Our target was a DUF3016 domain-containing protein from Betaproteobacteria, possibly a single domain of the full protein. Its site consisted of a stretch of beta strand available for backbone pairing, a hydrophobic patch beside it, and a rim of largely polar loops.

The target sequence: MQKILLSLSLFTLISSNTWAGDAKITWQNPEKYSDIRASHEVQERFQEKLFKHFDKVFTELAAQLPADSSLDITVTDFDLAGEIIPRPGSSVNEVRIIKEIYSPKITFNYVYTHKDQIVSGAENLRDMNYMSGVARSSHRAEFEYEEKMLRKWFVKLQKNKTFPIQ

The starting design, a 76-residue minibinder: QEDLLELLREFYYEFGGRSSPFVRWLIEILAEAGDSEFFEIELVGDYNEEEREEFEEVLADYRRRRRRYRRRRRRQ

Co-folded model of the target and the binder:
């Protein structure tokens, strides 16, 4: 009786498609960034929200890479879409103008690791056409322009096979 | 060029002549937007309720005037 319970340990090699590379994002010296100013929120709360949002974006991008890969990002500058114009005679009151010429920008370094391969680089991204094809309403998803810029960068990277996957 | 001058003339005559320095500043900023297809503006900083209401009024009037100019141009 005892031998029957132990006689068949059939294992199956399960080949799974494993995308889900890891991302690590470092927001370096954000007080020196060109423009991450809040419009109508407390600045610290706004910055936490912005970093959390883009931590998620980078993590989603890295998840399209092999499971045993990692993508380490160090952000050194971030410039939200638009331009700040000071109100004359005020040290605190300004407006943000969003026009086609005030494109968003992000500057970061990356290190990609997969098996024995290490690929590093630096990006200074700017989306010169950030308003085309997306912004058709007066209310938009927060950070939509900046997020689109990063997703376009990643598509281009994949086309160019910058990150080896095998 | 002539479209921008018409927009500025109407705007200044109806708002600038009876308006605070704040509203005049807003009009100048909106005039610089010109005939851009996409234009957004947000207040940044510590504005009081009256200033926020003035802003919304000015912005609504600007958008209305810009639509009128665009209809005239498309008549051609």
């Amino acid at each position: 009786m005892q031998k029957i319970l132990l006689s068949l340990s059939l294992f199956t090699l399960i080949s799974s498609n494993t995308w889900a590379g890891d991302a690590k994002i470092t927001w370096q010296n954000p007080e020196k960034y060109s423009d991450i100013r809040a419009s109508h929120e407390v600045q610290e709360r706004f910055q936490e929200k912005l970093f959390k949002h883009f931590d998620k974006v980078f993590t989603e991008l890295a998840a399209q890479l092999p499971a045993d890969s990692s993508l380490d990002i160090t952000v050194t500058d971030f410039d939200l879409a638009g331009e700040i114009i000071p109100r004359p005679g005020s040290s605190v009151n300004e407006v943000r103008i969003i026009k086609e010429i005030y494109s968003p920008k992000i500057t970061f370094n990356y290190v990609y690791t997969h098996k024995d391969q290490i690929v590093s680089g630096a990006e200074n991204l700017r989306d010169m056409n950030y308003m085309s094809g997306v912004a058709r309403s007066s209310h938009r998803a927060e950070f939509e322009y900046e997020e689109k810029m990063l997703r376009k960068w990643f598509v281009k990277l994949q086309k160019n096979k910058t990150f080896p996957i095998q | 060029q002539e479209d921008l001058l018409e927009l500025l003339r109407e705007f200044y005559y109806e708002f600038g002549g009876r308006s605070s320095p704040f509203v005049r500043w807003l009009i100048e900023i909106l005039a610089e937007a010109g005939d851009s297809e996409f234009f957004e503006i947000e207040l940044v900083g510590d504005y009081n309720e009256e200033e926020r209401e003035e802003f919304e009024e000015v912005l609504a009037d600007y958008r209305r005037r810009r639509r009128r100019y665009r209809r005239r141009r498309r008549r051609q």

All the structures and outcomes here were predicted by a model, and none was measured in an experiment.

At the start, the binder's strand ran alongside the target's, with E40, E42 and V44 making backbone hydrogen bonds to target I98, R96 and E94. The binder's second helix set F22, W25 and I29 against the surface around target R87, V95 and I97. Each variant was compared with its parent, the best design up to that point.

With V44K, predicted binding was far weaker. The valine in the binder's strand had rested against target S39 and E94 while pairing with the E94 backbone. With lysine, the binder could not be placed reliably. A compact, beta-branched side chain probably suited this spot better than a long, charged one, even with a glutamate nearby.

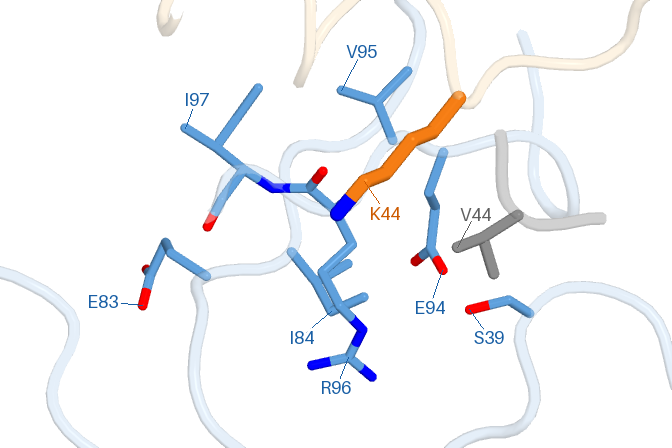
V44K laid onto the parent's pose near target S39, E94 and R96, with the old side chain gray, the new one orange and target residues blue. These views use one predicted model apiece and draw its polar contacts as dashes; some don't hold up in repeat predictions, and the text doesn't count them.

A33E/E40K left predicted binding essentially unchanged, and the parent stayed. Binder A33 had only grazed target K99, whereas glutamate formed a salt bridge with it and reached target I85, I97 and Y102. Lysine at binder position 40 preserved the hydrogen bonds to target I98 and Y145. Binder I29 lost target V95, however, and the added contacts brought no net gain.

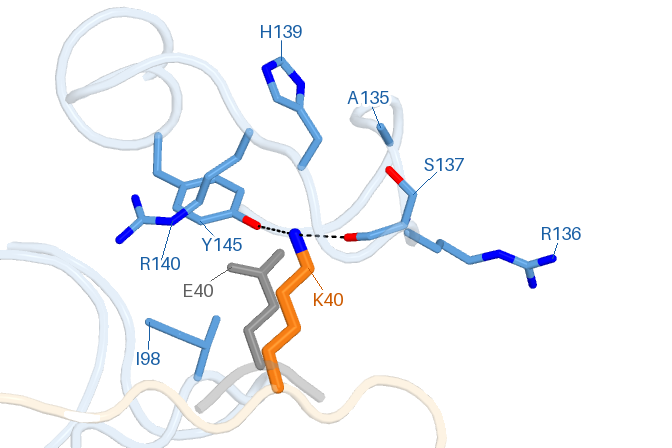
E40K among target I98, S137, R140 and Y145.

L43F reduced predicted binding. Both side chains at this strand position made only glancing contact around target S39 and E94. Elsewhere, new hydrogen bonds appeared, but binder I41 lost its packing against target I97. The larger ring may have disturbed how the strand sat.

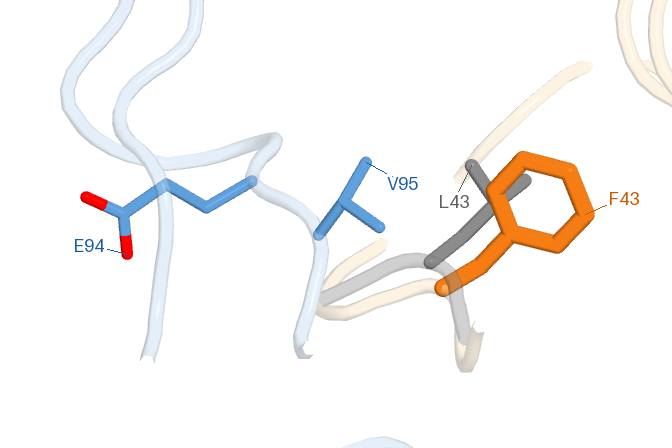
L43F beside target E94 and V95.

V44Q was predicted to be severely damaging. No dependable pose remained to show what replaced valine's contacts with target S39 and E94. Since neutral glutamine fared like lysine, charge alone was an unlikely explanation, and valine's shape and preference for strands seemed more relevant.

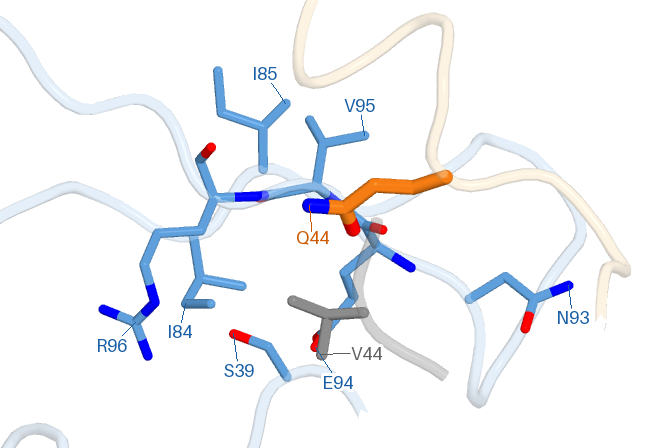
V44Q superimposed on the parent's pose, near target S39, E94 and R96.

For I29V/E40W, predicted binding was much weaker. Binder I29 had covered target V95 and I97, while binder E40 had paired with target I98 and hydrogen-bonded to Y145. The variant had no reliable placement. Either a shorter hydrophobic reach from the helix or a bulky ring on the strand could have been responsible.

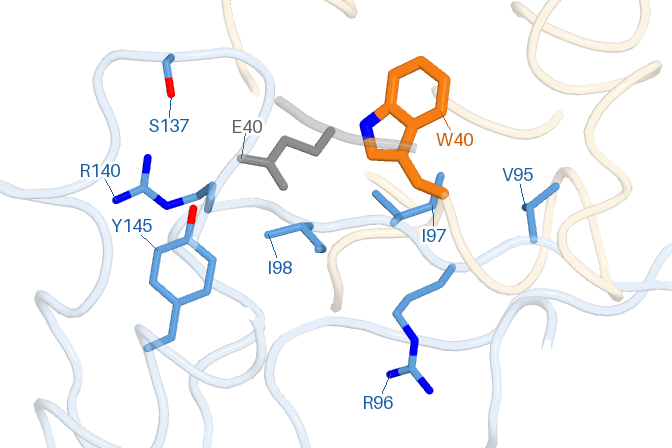
E40W laid onto the parent's pose beside target I98, R140 and Y145.

E42Q/R63W improved predicted binding and became the parent. On the strand, glutamine kept glutamate's hydrogen bonds to target S39 and the R96 backbone, and also packed against R96. Target I97 gained contact with binder E32 and lost it with binder I41. Position 63, in the binder's third helix, had no persistent target contact before or after. That made E42Q the more plausible contributor, though no variant separated the two mutations.

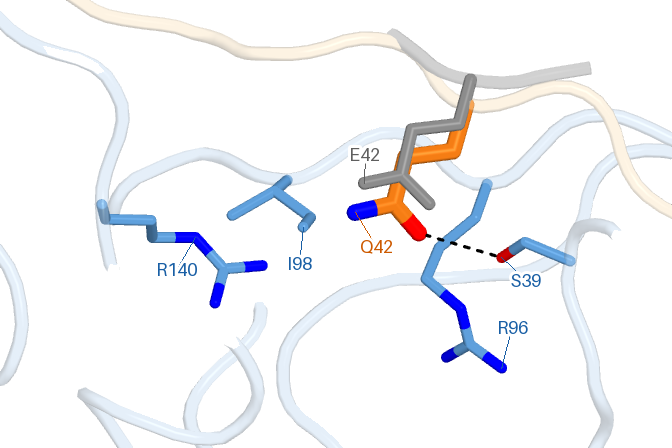
E42Q with target S39, R96, I98 and R140.

F38N/L43P was predicted to be tolerated, but was not carried forward. Binder loop residue 38 gave up its packing against target R136, and proline, like leucine, only skimmed the target. Meanwhile, binder D46 gained a backbone hydrogen bond to target V92, and binder F55 reached target V95. Proline usually disrupts strands, so these gains may have offset a cost.

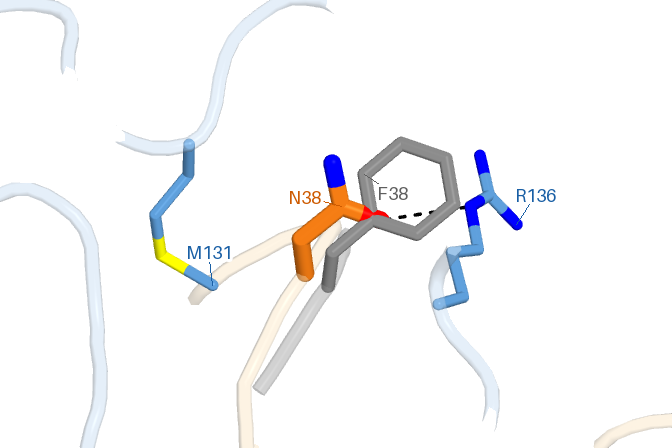
F38N near target M131 and R136.

Predicted binding was sharply reduced by F39L/Q42N, and no trustworthy complex emerged. Binder F39 had only brushed the target from its loop, whereas binder Q42 had engaged target S39 and R96. Asparagine may have been too short for those side-chain contacts, or the phenylalanine may have supported the binder's own fold.

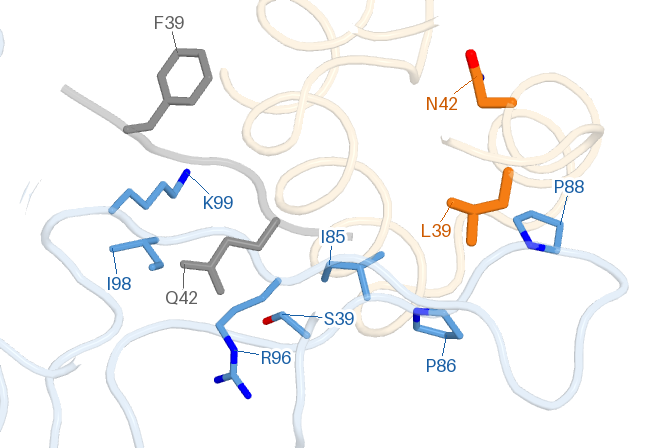
Q42N and F39L overlaid on the parent's pose, with target S39, R96, I98 and K99.

E40L made predicted binding far weaker, leaving the pose uncertain. In this parent, the glutamate had lain against target I98 and formed a salt bridge with target R140. Leucine could offer the packing but no polar tip. Because lysine had been tolerated here alongside A33E, the likely preference was for a long, polar side chain, not strictly a negative one.

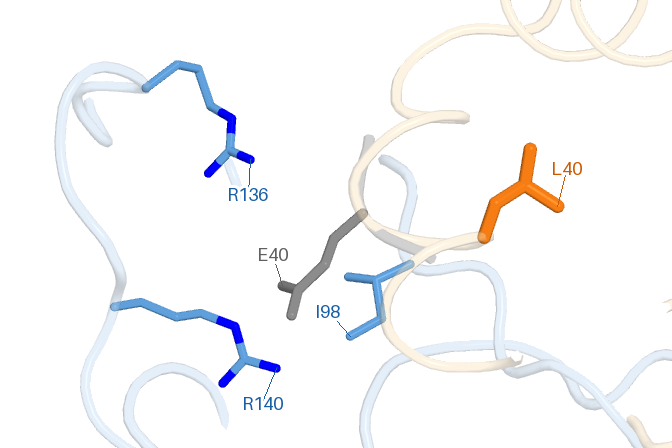
E40L placed on the parent's pose among target I98, R136 and R140.

The pair A33G/L43R was predicted to be highly damaging. Both original residues had touched the target only lightly, and the variant could not be positioned with confidence, so contacts explained little. Glycine might have loosened the binder's second helix, or arginine might have put a charge where the fold needed a nonpolar residue.

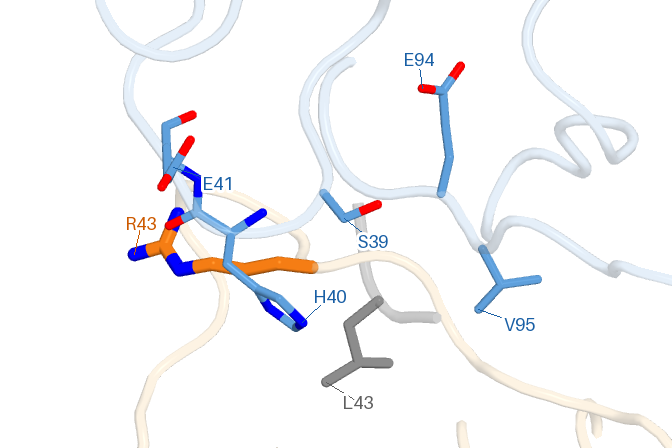
L43R laid onto the parent's pose near target S39, H40 and E94.

With I29H/L43M, predicted binding was greatly reduced, and there was no reliable pose. Binder I29 had nestled against target I85, V95 and I97, while binder L43 had been peripheral. A polar histidine seemed a poor match for that hydrophobic patch, although the methionine's share could not be separated.

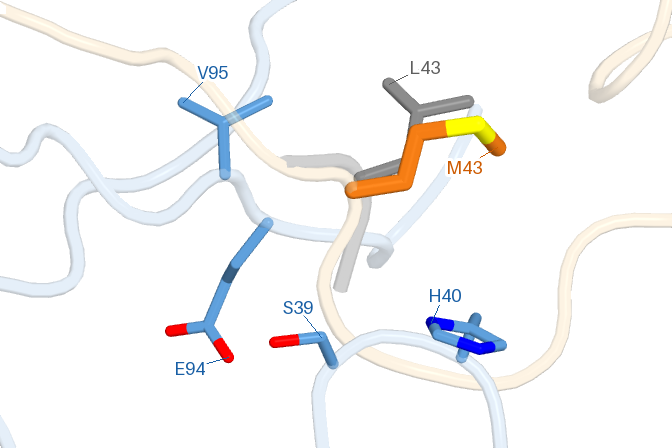
L43M beside target S39, H40, E94 and V95.

Predicted binding was about unchanged by D46E, so the parent was retained. Either residue in this binder loop made a backbone hydrogen bond to target N93, an interaction presumably indifferent to an extra methylene. Binder Q42 picked up contacts with target R96 and I98 without evident benefit.

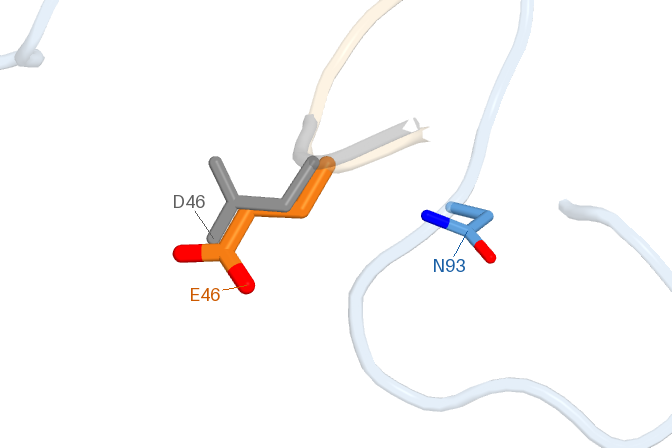
D46E next to target N93.

E51Q was predicted to be advantageous, and it joined E42Q/R63W in the parent. The glutamate in the binder's third helix had formed a salt bridge with target R87, which glutamine scarcely touched. However, binder Q42 gained a hydrogen bond to target R96 and packing against I98, and binder D46 paired with the backbone of target V92. Releasing the salt bridge may have let the strand settle more closely, though these gains had also appeared separately in variants that did not improve.

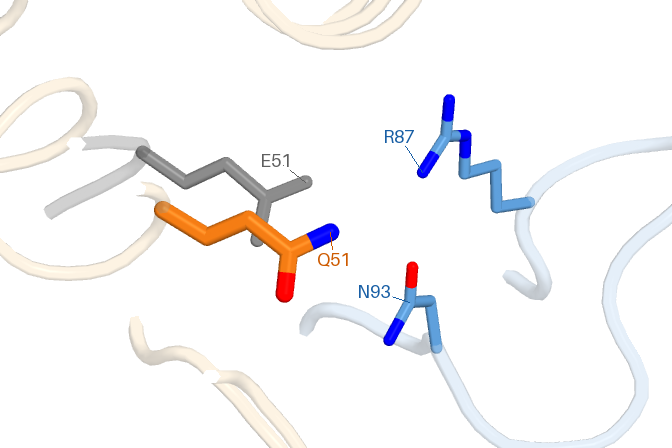
E51Q with target R87 and N93.

F38N, this time alone, weakened predicted binding. The phenyl ring had lain against target R136, while asparagine made only marginal contacts, and binder Q42 lost its added hydrogen bond to target R96. Aromatic faces pair well with arginine, which could explain the cost. The earlier tolerance might have depended on L43P or on the different parent.

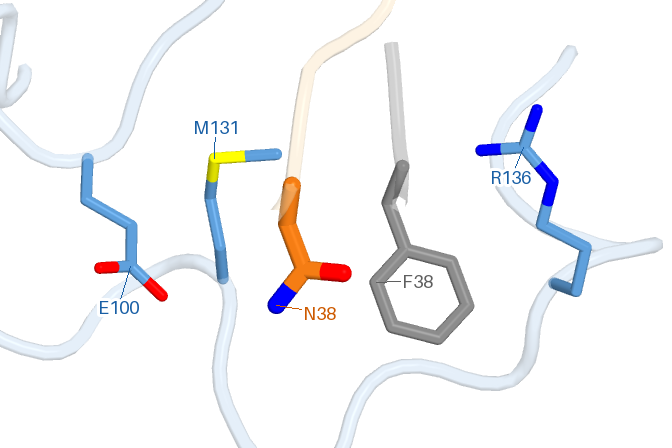
F38N among target E100, M131 and R136.

For Y47W/L59I, predicted binding was reduced. Tryptophan in the binder's loop kept tyrosine's hydrogen bond to the target E94 backbone and added packing against R87 and E94. Binder position 59 had no lasting target contact either way. But binder W25, I29 and E32 lost contact with target E94, V95 and I97, respectively, suggesting that the second helix had shifted.

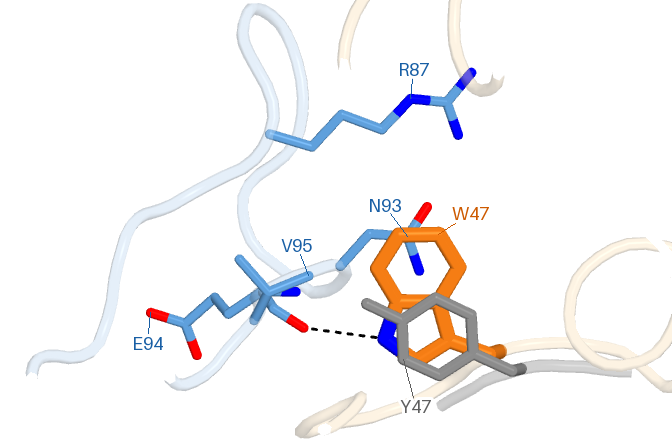
Y47W beside target R87, N93, E94 and V95.

W25L gave much weaker predicted binding. Leucine still reached target R87 and V95 but, unlike tryptophan, missed E94. The losses spread along the helix: binder F22 left target R87, and binder E32 left target I97 and K99. The broad indole ring apparently helped seat the whole helix.

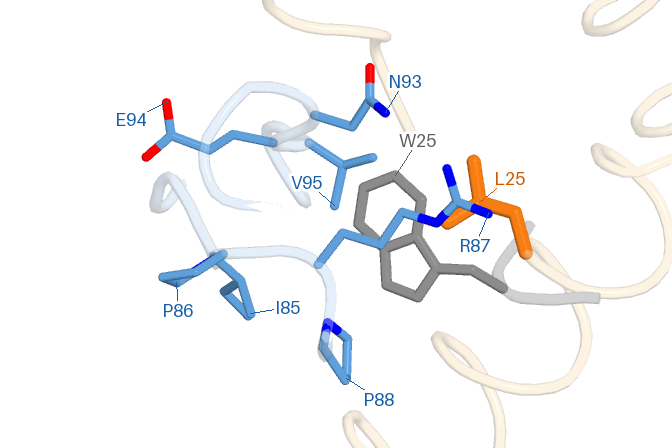
W25L with target P86, R87, E94 and V95.

F22I was predicted to be damaging. Both residues at this helix position packed against target R87, while binder E32 lost target I97 and binder W25 gained target P86. The contacts gave no clear explanation, although a flat ring may have suited the arginine better than a branched aliphatic group.

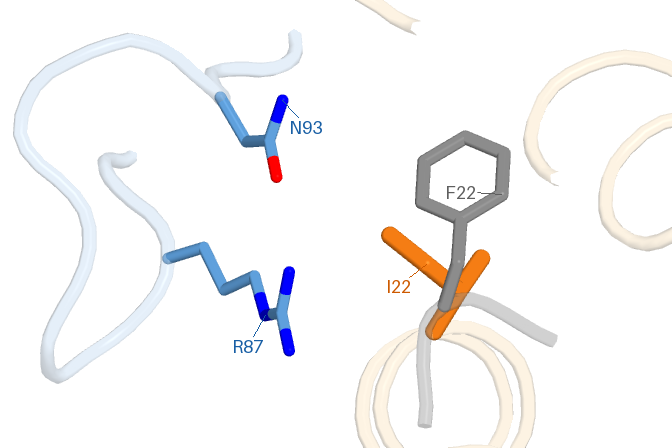
F22I near target R87 and N93.

Predicted binding was weaker with F38W/R52Y. Tryptophan preserved the loop's contact with target R136 and extended it to S137. In the binder's third helix, R52 had both packed against and hydrogen-bonded to target H40, which tyrosine hardly reached. That loss was a plausible cause, but the two mutations were not tested apart.

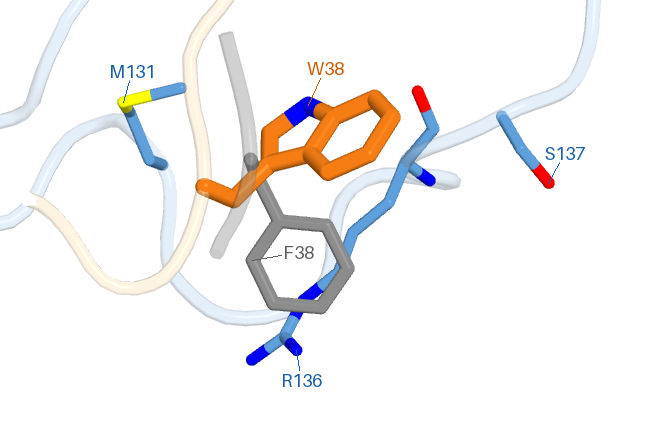
F38W beside target M131, R136 and S137.

The best design overall was therefore E42Q/E51Q/R63W, with a confidently modelled interface and far stronger predicted binding than the start.

Its sequence: QEDLLELLREFYYEFGGRSSPFVRWLIEILAEAGDSEFFEIQLVGDYNEEQREEFEEVLADYWRRRRRYRRRRRRQ

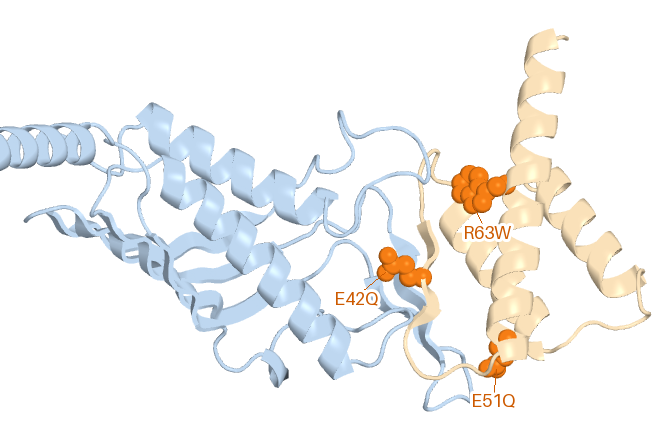
The final complex, with the target pale blue, the binder pale orange and the side chains of E42Q, E51Q and R63W as orange spheres.

What, then, did this target want? The predictions favored a binder strand paired with target E94, R96 and I98, carrying a long polar residue at 40, glutamine at 42 and compact valine at 44. Beside it, they favored a helix with broad W25 against target R87, E94 and V95, and hydrophobic I29 over target I85, V95 and I97. Around the rim, they favored phenylalanines at binder 22 and 38 against target R87 and R136, neutral glutamine at binder 51, and arginine at binder 52 facing target H40. The evidence for binder positions 29, 42 and 52 came only from paired mutations and was less certain.

The predictions argued against long polar side chains at binder 44, leucine at 25 or 40, and phenylalanine at 43. They also gave little reason to chase extra contacts or salt bridges for their own sake, and favored keeping the strand paired and the helix seated beside it.